# Side-chain replacements in a minibinder for a Treponema DNA protection protein

The target is the DNA starvation/stationary phase protection protein of an unclassified Treponema.

Target sequence: MNNIIKRLSVHTADFAVLYIKLHNYHWHVEGLDFKPVHEMIESYYDNMSDFYDAVAERILQLNEKAPSSMKEYLAITGIEEETDKSFKTADALKKILGDFEYIAKEIKVTQIEAADSNDVATDGILSGIIEYLDKEIWMLKSALK

Starting binder: NPENKKRQQDLKDQANIFLAVLLWYKMKLAKDPGNKSYKDAVKKYRAEYEKRKKIYEDFVKSQ

Co-folded model of the target and the binder:
């Protein structure tokens, strides 16, 4: 149980930091394909916001406190912040793909631990997140070869 | 020739981005089949993808 809370806390931080990072790409991508990529990235950060809330609230349902400040998030996240403010669309999507792969890998570990502990609700929440991320990863890999 | 290799990669990236956009709108449409905005986007970005793919293929053939 305590390791699941620790891992869920990292996932909360990852989604929160990625939410901000995706806004940087959303605003600063450049190219003829700006508008549709701008809208794709908006959908991405809307989903990160939903996942962020779902994971944080699961920690509360397990009778623990969730990390809830930017300082806490930056201390534990595995997401590297973006320091550039100008991107070709292909480069931005490749960086997003890398972050999605990182998060999906980490959540799969937590999902297995939840399943092994008979934590059905955590397993279900994380399985839904994995389904979304695996589908987006597949699409991005297929297109960005 | 490094210049042709970079040009080829740039054209491939341009086509690939419109493919990513097209596939993304097809997924949105599958979840909301009556959505006119998504239908219009699929049609538009299929045309963009095919245009950019042909530019890329023509460049490759010219090498």
């Amino acid at each position: 149980m305590n390791n699941i809370i620790k891992r869920l806390s990292v996932h909360t931080a990852d989604f929160a930091v990625l939410y901000i990072k995706l806004h940087n790409y959303h605003w600063h991508v450049e190219g003829l394909d700006f508008k549709p990529v701008h809208e794709m990235i908006e959908s991405y950060y809307d989903n990160m916001s939903d996942f962020y809330d779902a994971v944080a609230e699961r920690i509360l349902q397990l009778n623990e406190k969730a990390p809830s400040s930017m300082k806490e998030y930056l201390a534990i996240t595995g997401i590297e912040e973006e320091t550039d403010k100008s991107f070709k669309t292909a480069d931005a999507l490749k960086k997003i793909l890398g972050d999605f792969e990182y998060i999906a890998k980490e959540i799969k570990v937590t999902q297995i631990e939840a399943a092994d502990s008979n934590d059905v609700a955590t397993d279900g929440i994380l399985s839904g997140i994995i389904e979304y991320l695996d589908k987006e990863i597949w699409m991005l890999k297929s297109a960005l070869k | 020739n490094p210049e042709n290799k970079k040009r080829q990669q740039d054209l491939k990236d341009q086509a690939n981005i419109f493919l990513a956009v097209l596939l993304w709108y097809k997924m949105k449409l599958a979840k909301d089949p009556g959505n006119k905005s998504y239908k219009d986007a699929v049609k538009k970005y299929r045309a963009e993808y095919e245009k950019r793919k042909k530019i890329y293929e023509d460049f490759v053939k010219s090498q």

Nothing here is measured: every structure and every effect on binding is a model's prediction.

## 1. K12E and Y45L

The binder replacements K12E and Y45L are predicted to reduce affinity relative to the reference, meaning the best design so far, here the starting one. Binder K12 only grazes target K145, while Y45, on the second helix, rests against target P36. The variant has no reliable placement on the target. Aromatic rings stack well on proline, so losing the ring may matter, though the charge reversal could too.

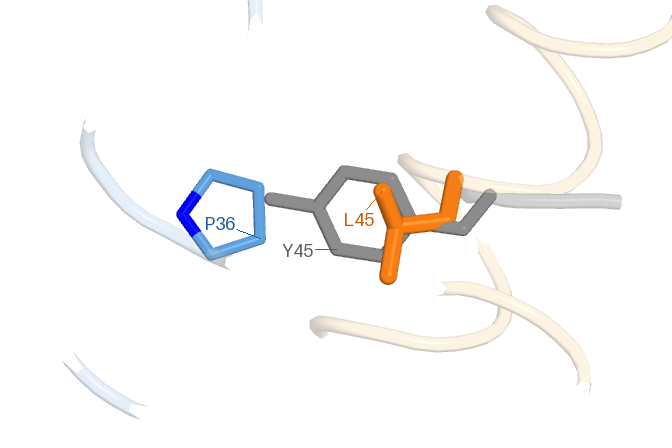
Y45L beside target P36, with the old side chain gray, the new one orange and target residues blue. The close-ups each come from a single predicted structure, whose polar contacts are dashed; the text counts only contacts that most of the models share.

## 2. D13M and W24L

Variant D13M/W24L, modelled against the target, shows a loss in affinity. In the reference, the binder's first helix sets D13 against target A90 and W24 against target M40 and S43. The variant's binding geometry is uncertain. Leucine probably covers less of that helical surface than tryptophan, but methionine also removes a charge, and the effects cannot be separated.

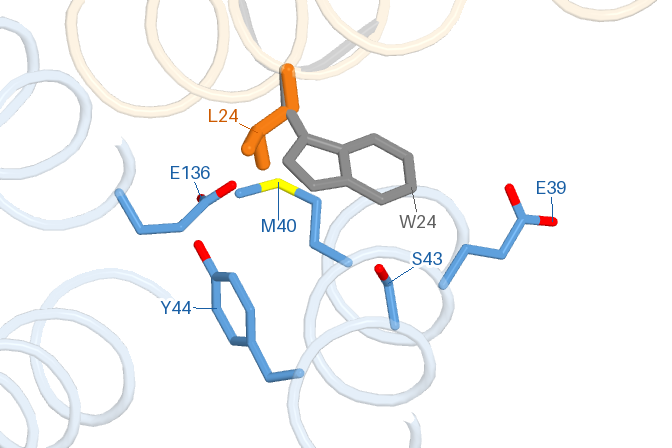
W24L near target E39, M40 and S43, with the variant laid onto the reference pose.

## 3. Y25F and Y45F

In the Y25F/Y45F variant, predicted recognition of the target is poorer. Binder Y25 hydrogen-bonds to target E39, and Y45 lies on target P36. Both replacements keep the ring and remove the hydroxyl, and no dependable complex emerges. Phenylalanine cannot make the bond to E39, a plausible cause, although position 45 may share the blame.

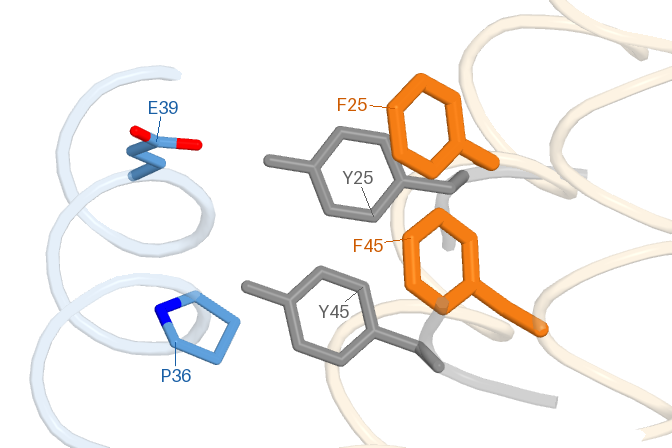
Y25F and Y45F with target P36 and E39.

## 4. N16E and L19Q

The N16E/L19Q variant is one to drop, as it is expected to bind worse. Binder N16 hydrogen-bonds to the backbone of target A143 and K145, at the end of the chain, and both N16 and L19 touch A143. The model cannot place the variant with confidence. Glutamate lacks the amide's hydrogen-bond donor, and glutamine puts a polar group against alanine; either could be costly.

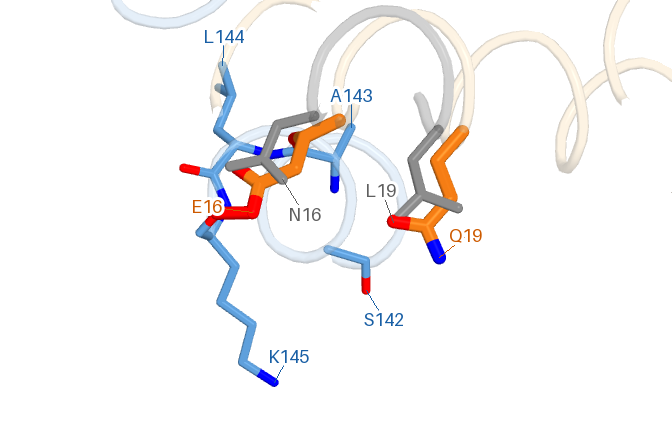
N16E and L19Q beside target residues S142 to K145.

## 5. I17L, L19F, V21I and W24Y

Where I17L, L19F, V21I and W24Y are made together, predicted affinity slips. All four sit on the binder's first helix. I17 meets target D33, T89, A90 and L93; L19 meets A143; V21 meets P36 and M40; and W24 meets M40 and S43. The variant finds no convincing fit. Each replacement is chemically conservative, which suggests that shape matters here as well as hydrophobicity.

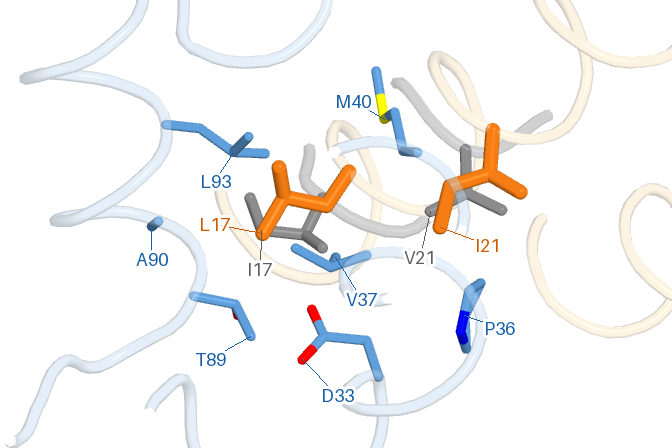
I17L and V21I among target D33, P36, M40, A90 and L93.

## 6. N16Q and V21I

The N16Q and V21I replacements are predicted to enhance affinity, and this variant becomes the reference. Binder Q16 keeps an amide but reaches further, touching target L144 as well as A143 and hydrogen-bonding to the L144 backbone instead of that of A143 and K145. Binder I21 adds target V37 to P36 and M40. Either extension could help, and V21I alone is unlikely to explain the previous loss.

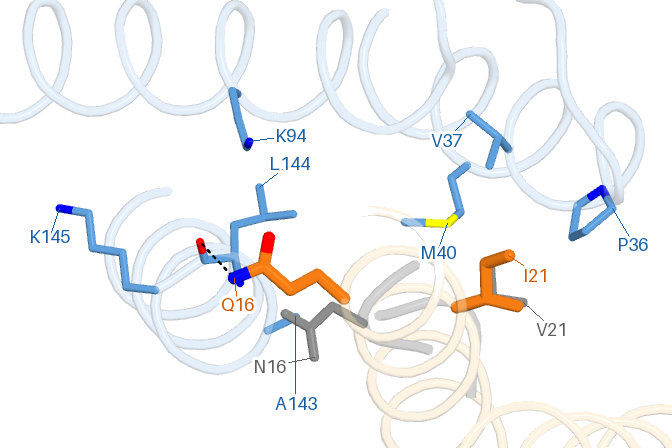
N16Q and V21I with target P36, V37, M40, A143 and L144.

## 7. D13E and S37K

Variant D13E/S37K brings a computed gain in affinity and is carried forward. Binder E13 does what D13 does in the reference: it touches target A90 and forms a salt bridge with K94, while lying near the like-charged D91. On the second helix, S37 has no stable partner, but K37 pairs with target E39. That bridge may contribute, though the replacements are not tested apart. Meanwhile, binder I17 loses contact with target L93.

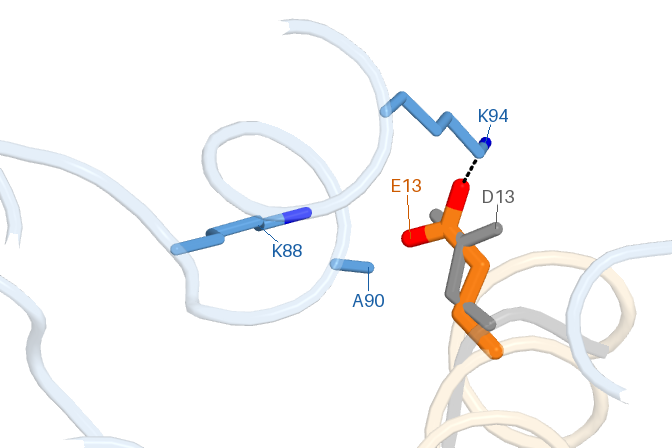
D13E near target K88, A90 and K94.

## 8. I17V

In the I17V variant, modelled recognition is better, making it the new reference. Valine keeps the contacts with target D33, T89 and A90 and regains L93, despite being one carbon smaller. A compact side chain probably lets the helix seat more closely. The gain comes even though binder K37 loses its bridge to target E39, so that pairing appears dispensable.

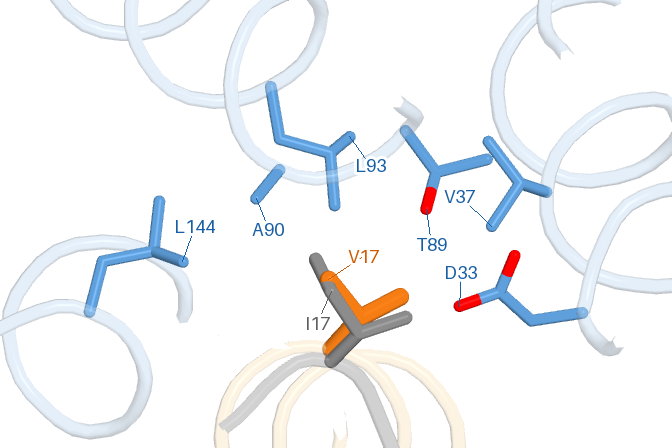
I17V surrounded by target D33, T89, A90 and L93.

## 9. Q14T

The Q14T variant offers no predicted gain or loss, so the reference keeps Q14. Neither glutamine nor threonine holds a lasting contact with the target from this first-helix position, which fits the neutral result.

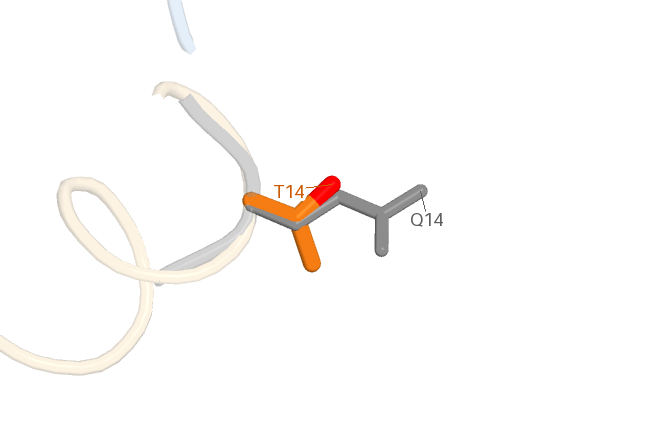
Q14T, with no target residue close enough to be drawn.

## 10. F18W, I21V, K37R and R52H

Where F18W, I21V, K37R and R52H are combined, computed affinity climbs, and all four enter the reference. Binder W18 extends from target D33 onto L32. Restoring V21 gives up target V37 but keeps P36 and M40. R37 forms a salt bridge with target E39, which K37 only brushes, and H52 gives up a marginal contact with target L32.

Unchanged binder residues also gain: Q14 hydrogen-bonds to target D33, and W24 and Y25 settle against E39. This suggests a small repositioning of the interface, for which no single replacement can take credit.

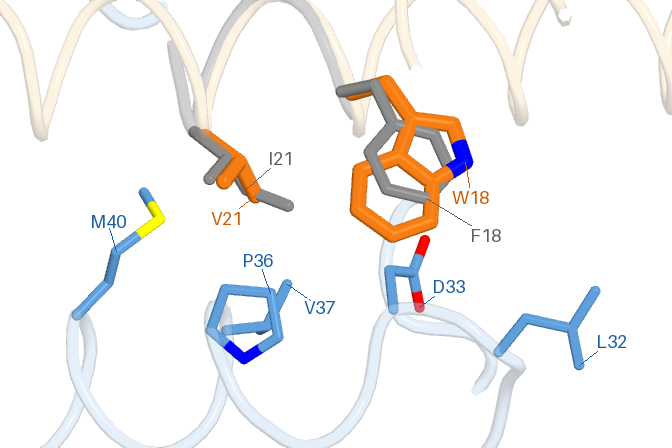
I21V and F18W near target L32, D33, P36, V37 and M40.

## 11. Q9R and V21Y

The Q9R and V21Y replacements are predicted to reduce affinity sharply, and the reference stands. Binder Q9 is at the edge of the interface, just reaching target K94, whereas V21 sits against target P36 and M40. The variant has no credible bound arrangement. Tyrosine is probably too large for a site that accepts valine and isoleucine, although arginine might also be repelled by K94.

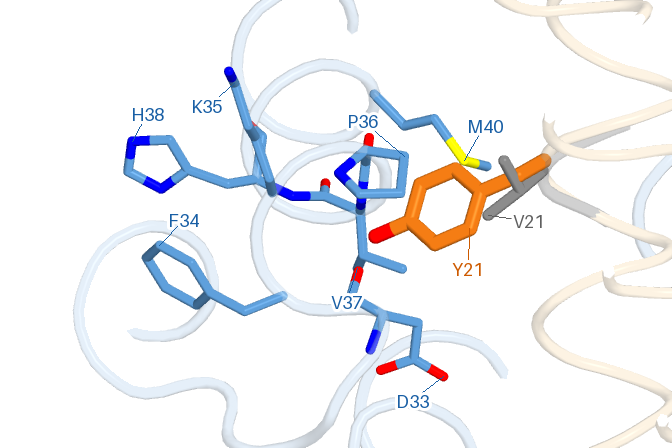
V21Y near target P36, V37 and M40, with the variant laid onto the reference pose.

## 12. L19I and Y25W

Variant L19I/Y25W shows a modelled loss in affinity and is set aside. Binder I19 still touches target A143, but W25 scarcely reaches target E39, losing tyrosine's hydrogen bond and packing. Three other contacts disappear: binder W18 with target L32, L23 with M139, and W24 with E39. As with Y25F, the missing hydroxyl is a reasonable suspect, though isoleucine's different branching could also shift the helix.

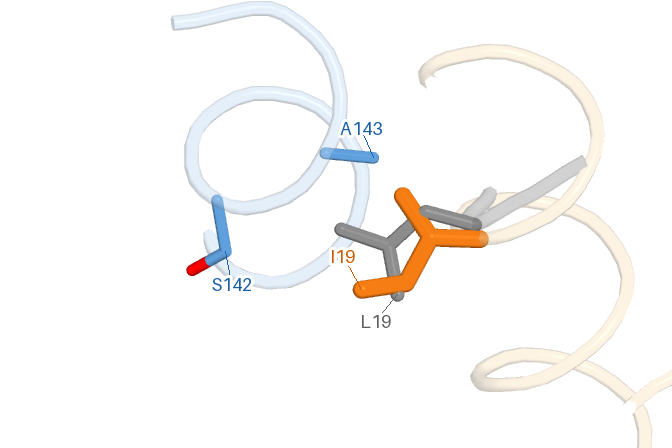
L19I beside target S142 and A143.

## 13. W18F

In the W18F variant, predicted recognition is essentially intact, and the reference retains W18. Phenylalanine keeps the contact with target D33 and loses L32. The extra reach of tryptophan thus seems to add little, and the gain in variant 10 probably owes more to the other replacements.

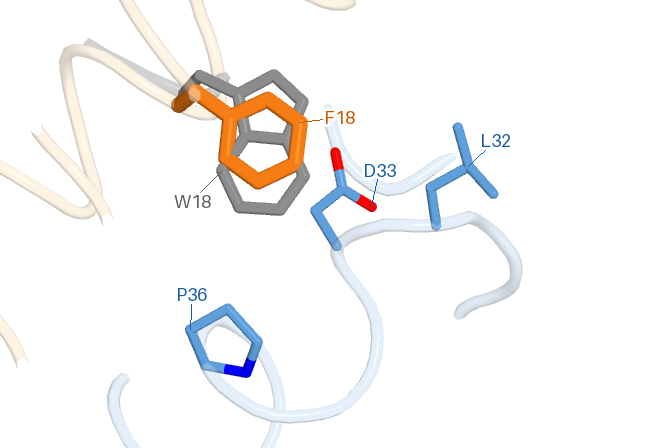
W18F next to target L32, D33 and P36.

## 14. L23M

The L23M variant is expected to bind about as well as the reference, so L23 stays. Leucine touches target M139, while the flexible methionine also reaches W138, S142 and A143 on the same helix. The contacts do not explain the flat result: touching more residues need not improve a design.

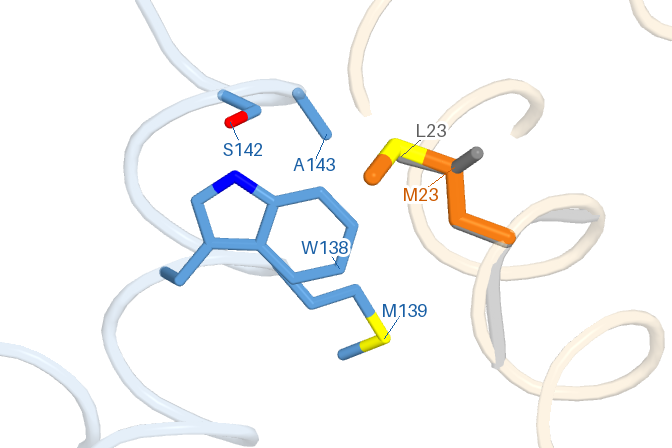
L23M against target W138, M139, S142 and A143.

## 15. V17H and L19Q

Where V17H and L19Q are made, predicted affinity falls steeply, and neither is kept. Binder V17 nestles among target D33, T89, A90 and L93, and L19 covers A143. No trustworthy complex is found for the variant. A polar ring probably fits badly where even isoleucine does worse than valine. L19Q also appears in variant 4, so it may carry part of the cost.

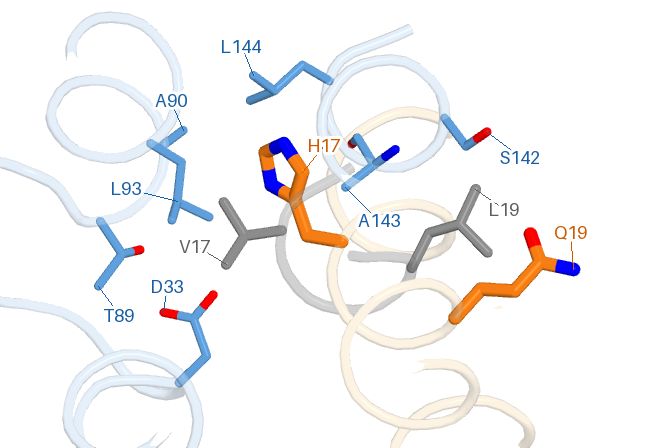
V17H and L19Q with target D33, T89, A90, L93 and A143.

## 16. D10E, L19F, W24L and K28T

The replacements D10E, L19F, W24L and K28T are predicted to reduce affinity greatly, leaving the reference unchanged. Binder W24 spans target E39, M40, S43 and M139, but L24 retains only M40. E10 loses the salt bridge that D10 makes with target K88, F19 stays on target A143, and T28 gives up a faint contact with target S43.

Elsewhere, binder E13 loses a bridge to target K88, Q14 its bond to D33, and Y25 its packing on E39. Removing the broad tryptophan ring is a likely contributor, consistent with variants 2 and 5, but it is never isolated.

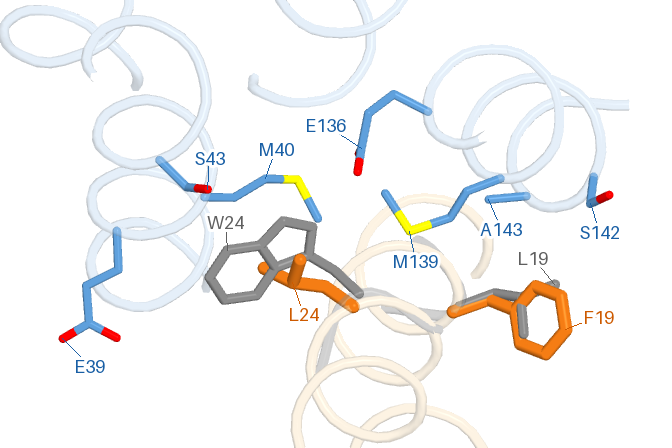
W24L and L19F near target E39, M40, S43, M139 and A143.

## What the target wants from a binder

The best design is variant 10, which carries D13E, N16Q, I17V, F18W, S37R and R52H relative to the start. It is predicted to bind far better than the starting design, with a confidently modelled interface.

Final binder: NPENKKRQQDLKEQAQVWLAVLLWYKMKLAKDPGNKRYKDAVKKYRAEYEKHKKIYEDFVKSQ

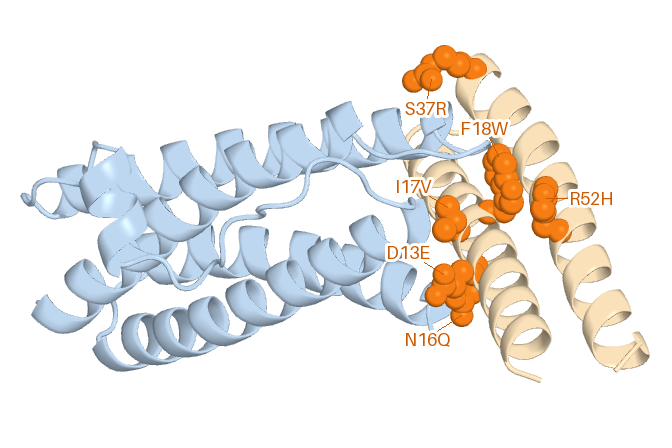
The final complex, with the target pale blue, the binder pale orange and side chains that differ from the start as orange spheres.

The predictions favor an interface carried by the binder's first helix, with compact hydrophobic side chains at its center. Valine suits position 17, against target A90 and L93, and is the only gain traced to a single replacement. Valine or isoleucine suits position 21, against target P36 and M40. Around these, the favored design has W24 across target M40 and M139, L19 on target A143 and, from the second helix, Y45 on target P36. Position 18 accepts phenylalanine or tryptophan, and position 23 leucine or methionine.

For polar contacts, the predictions favor acids at binder positions 10 and 13 facing target K88 and K94, and an amide at 16 for the target's terminal backbone. Target E39 is met by the hydroxyl of Y25 and by R37, though a bridge from position 37 seems optional.

The changes to avoid are bulky or polar side chains at 17 and 21, smaller ones at 24, loss of either tyrosine at 25 or 45, and departures from leucine at 19. These warnings come from variants with several replacements, so each remains an inference.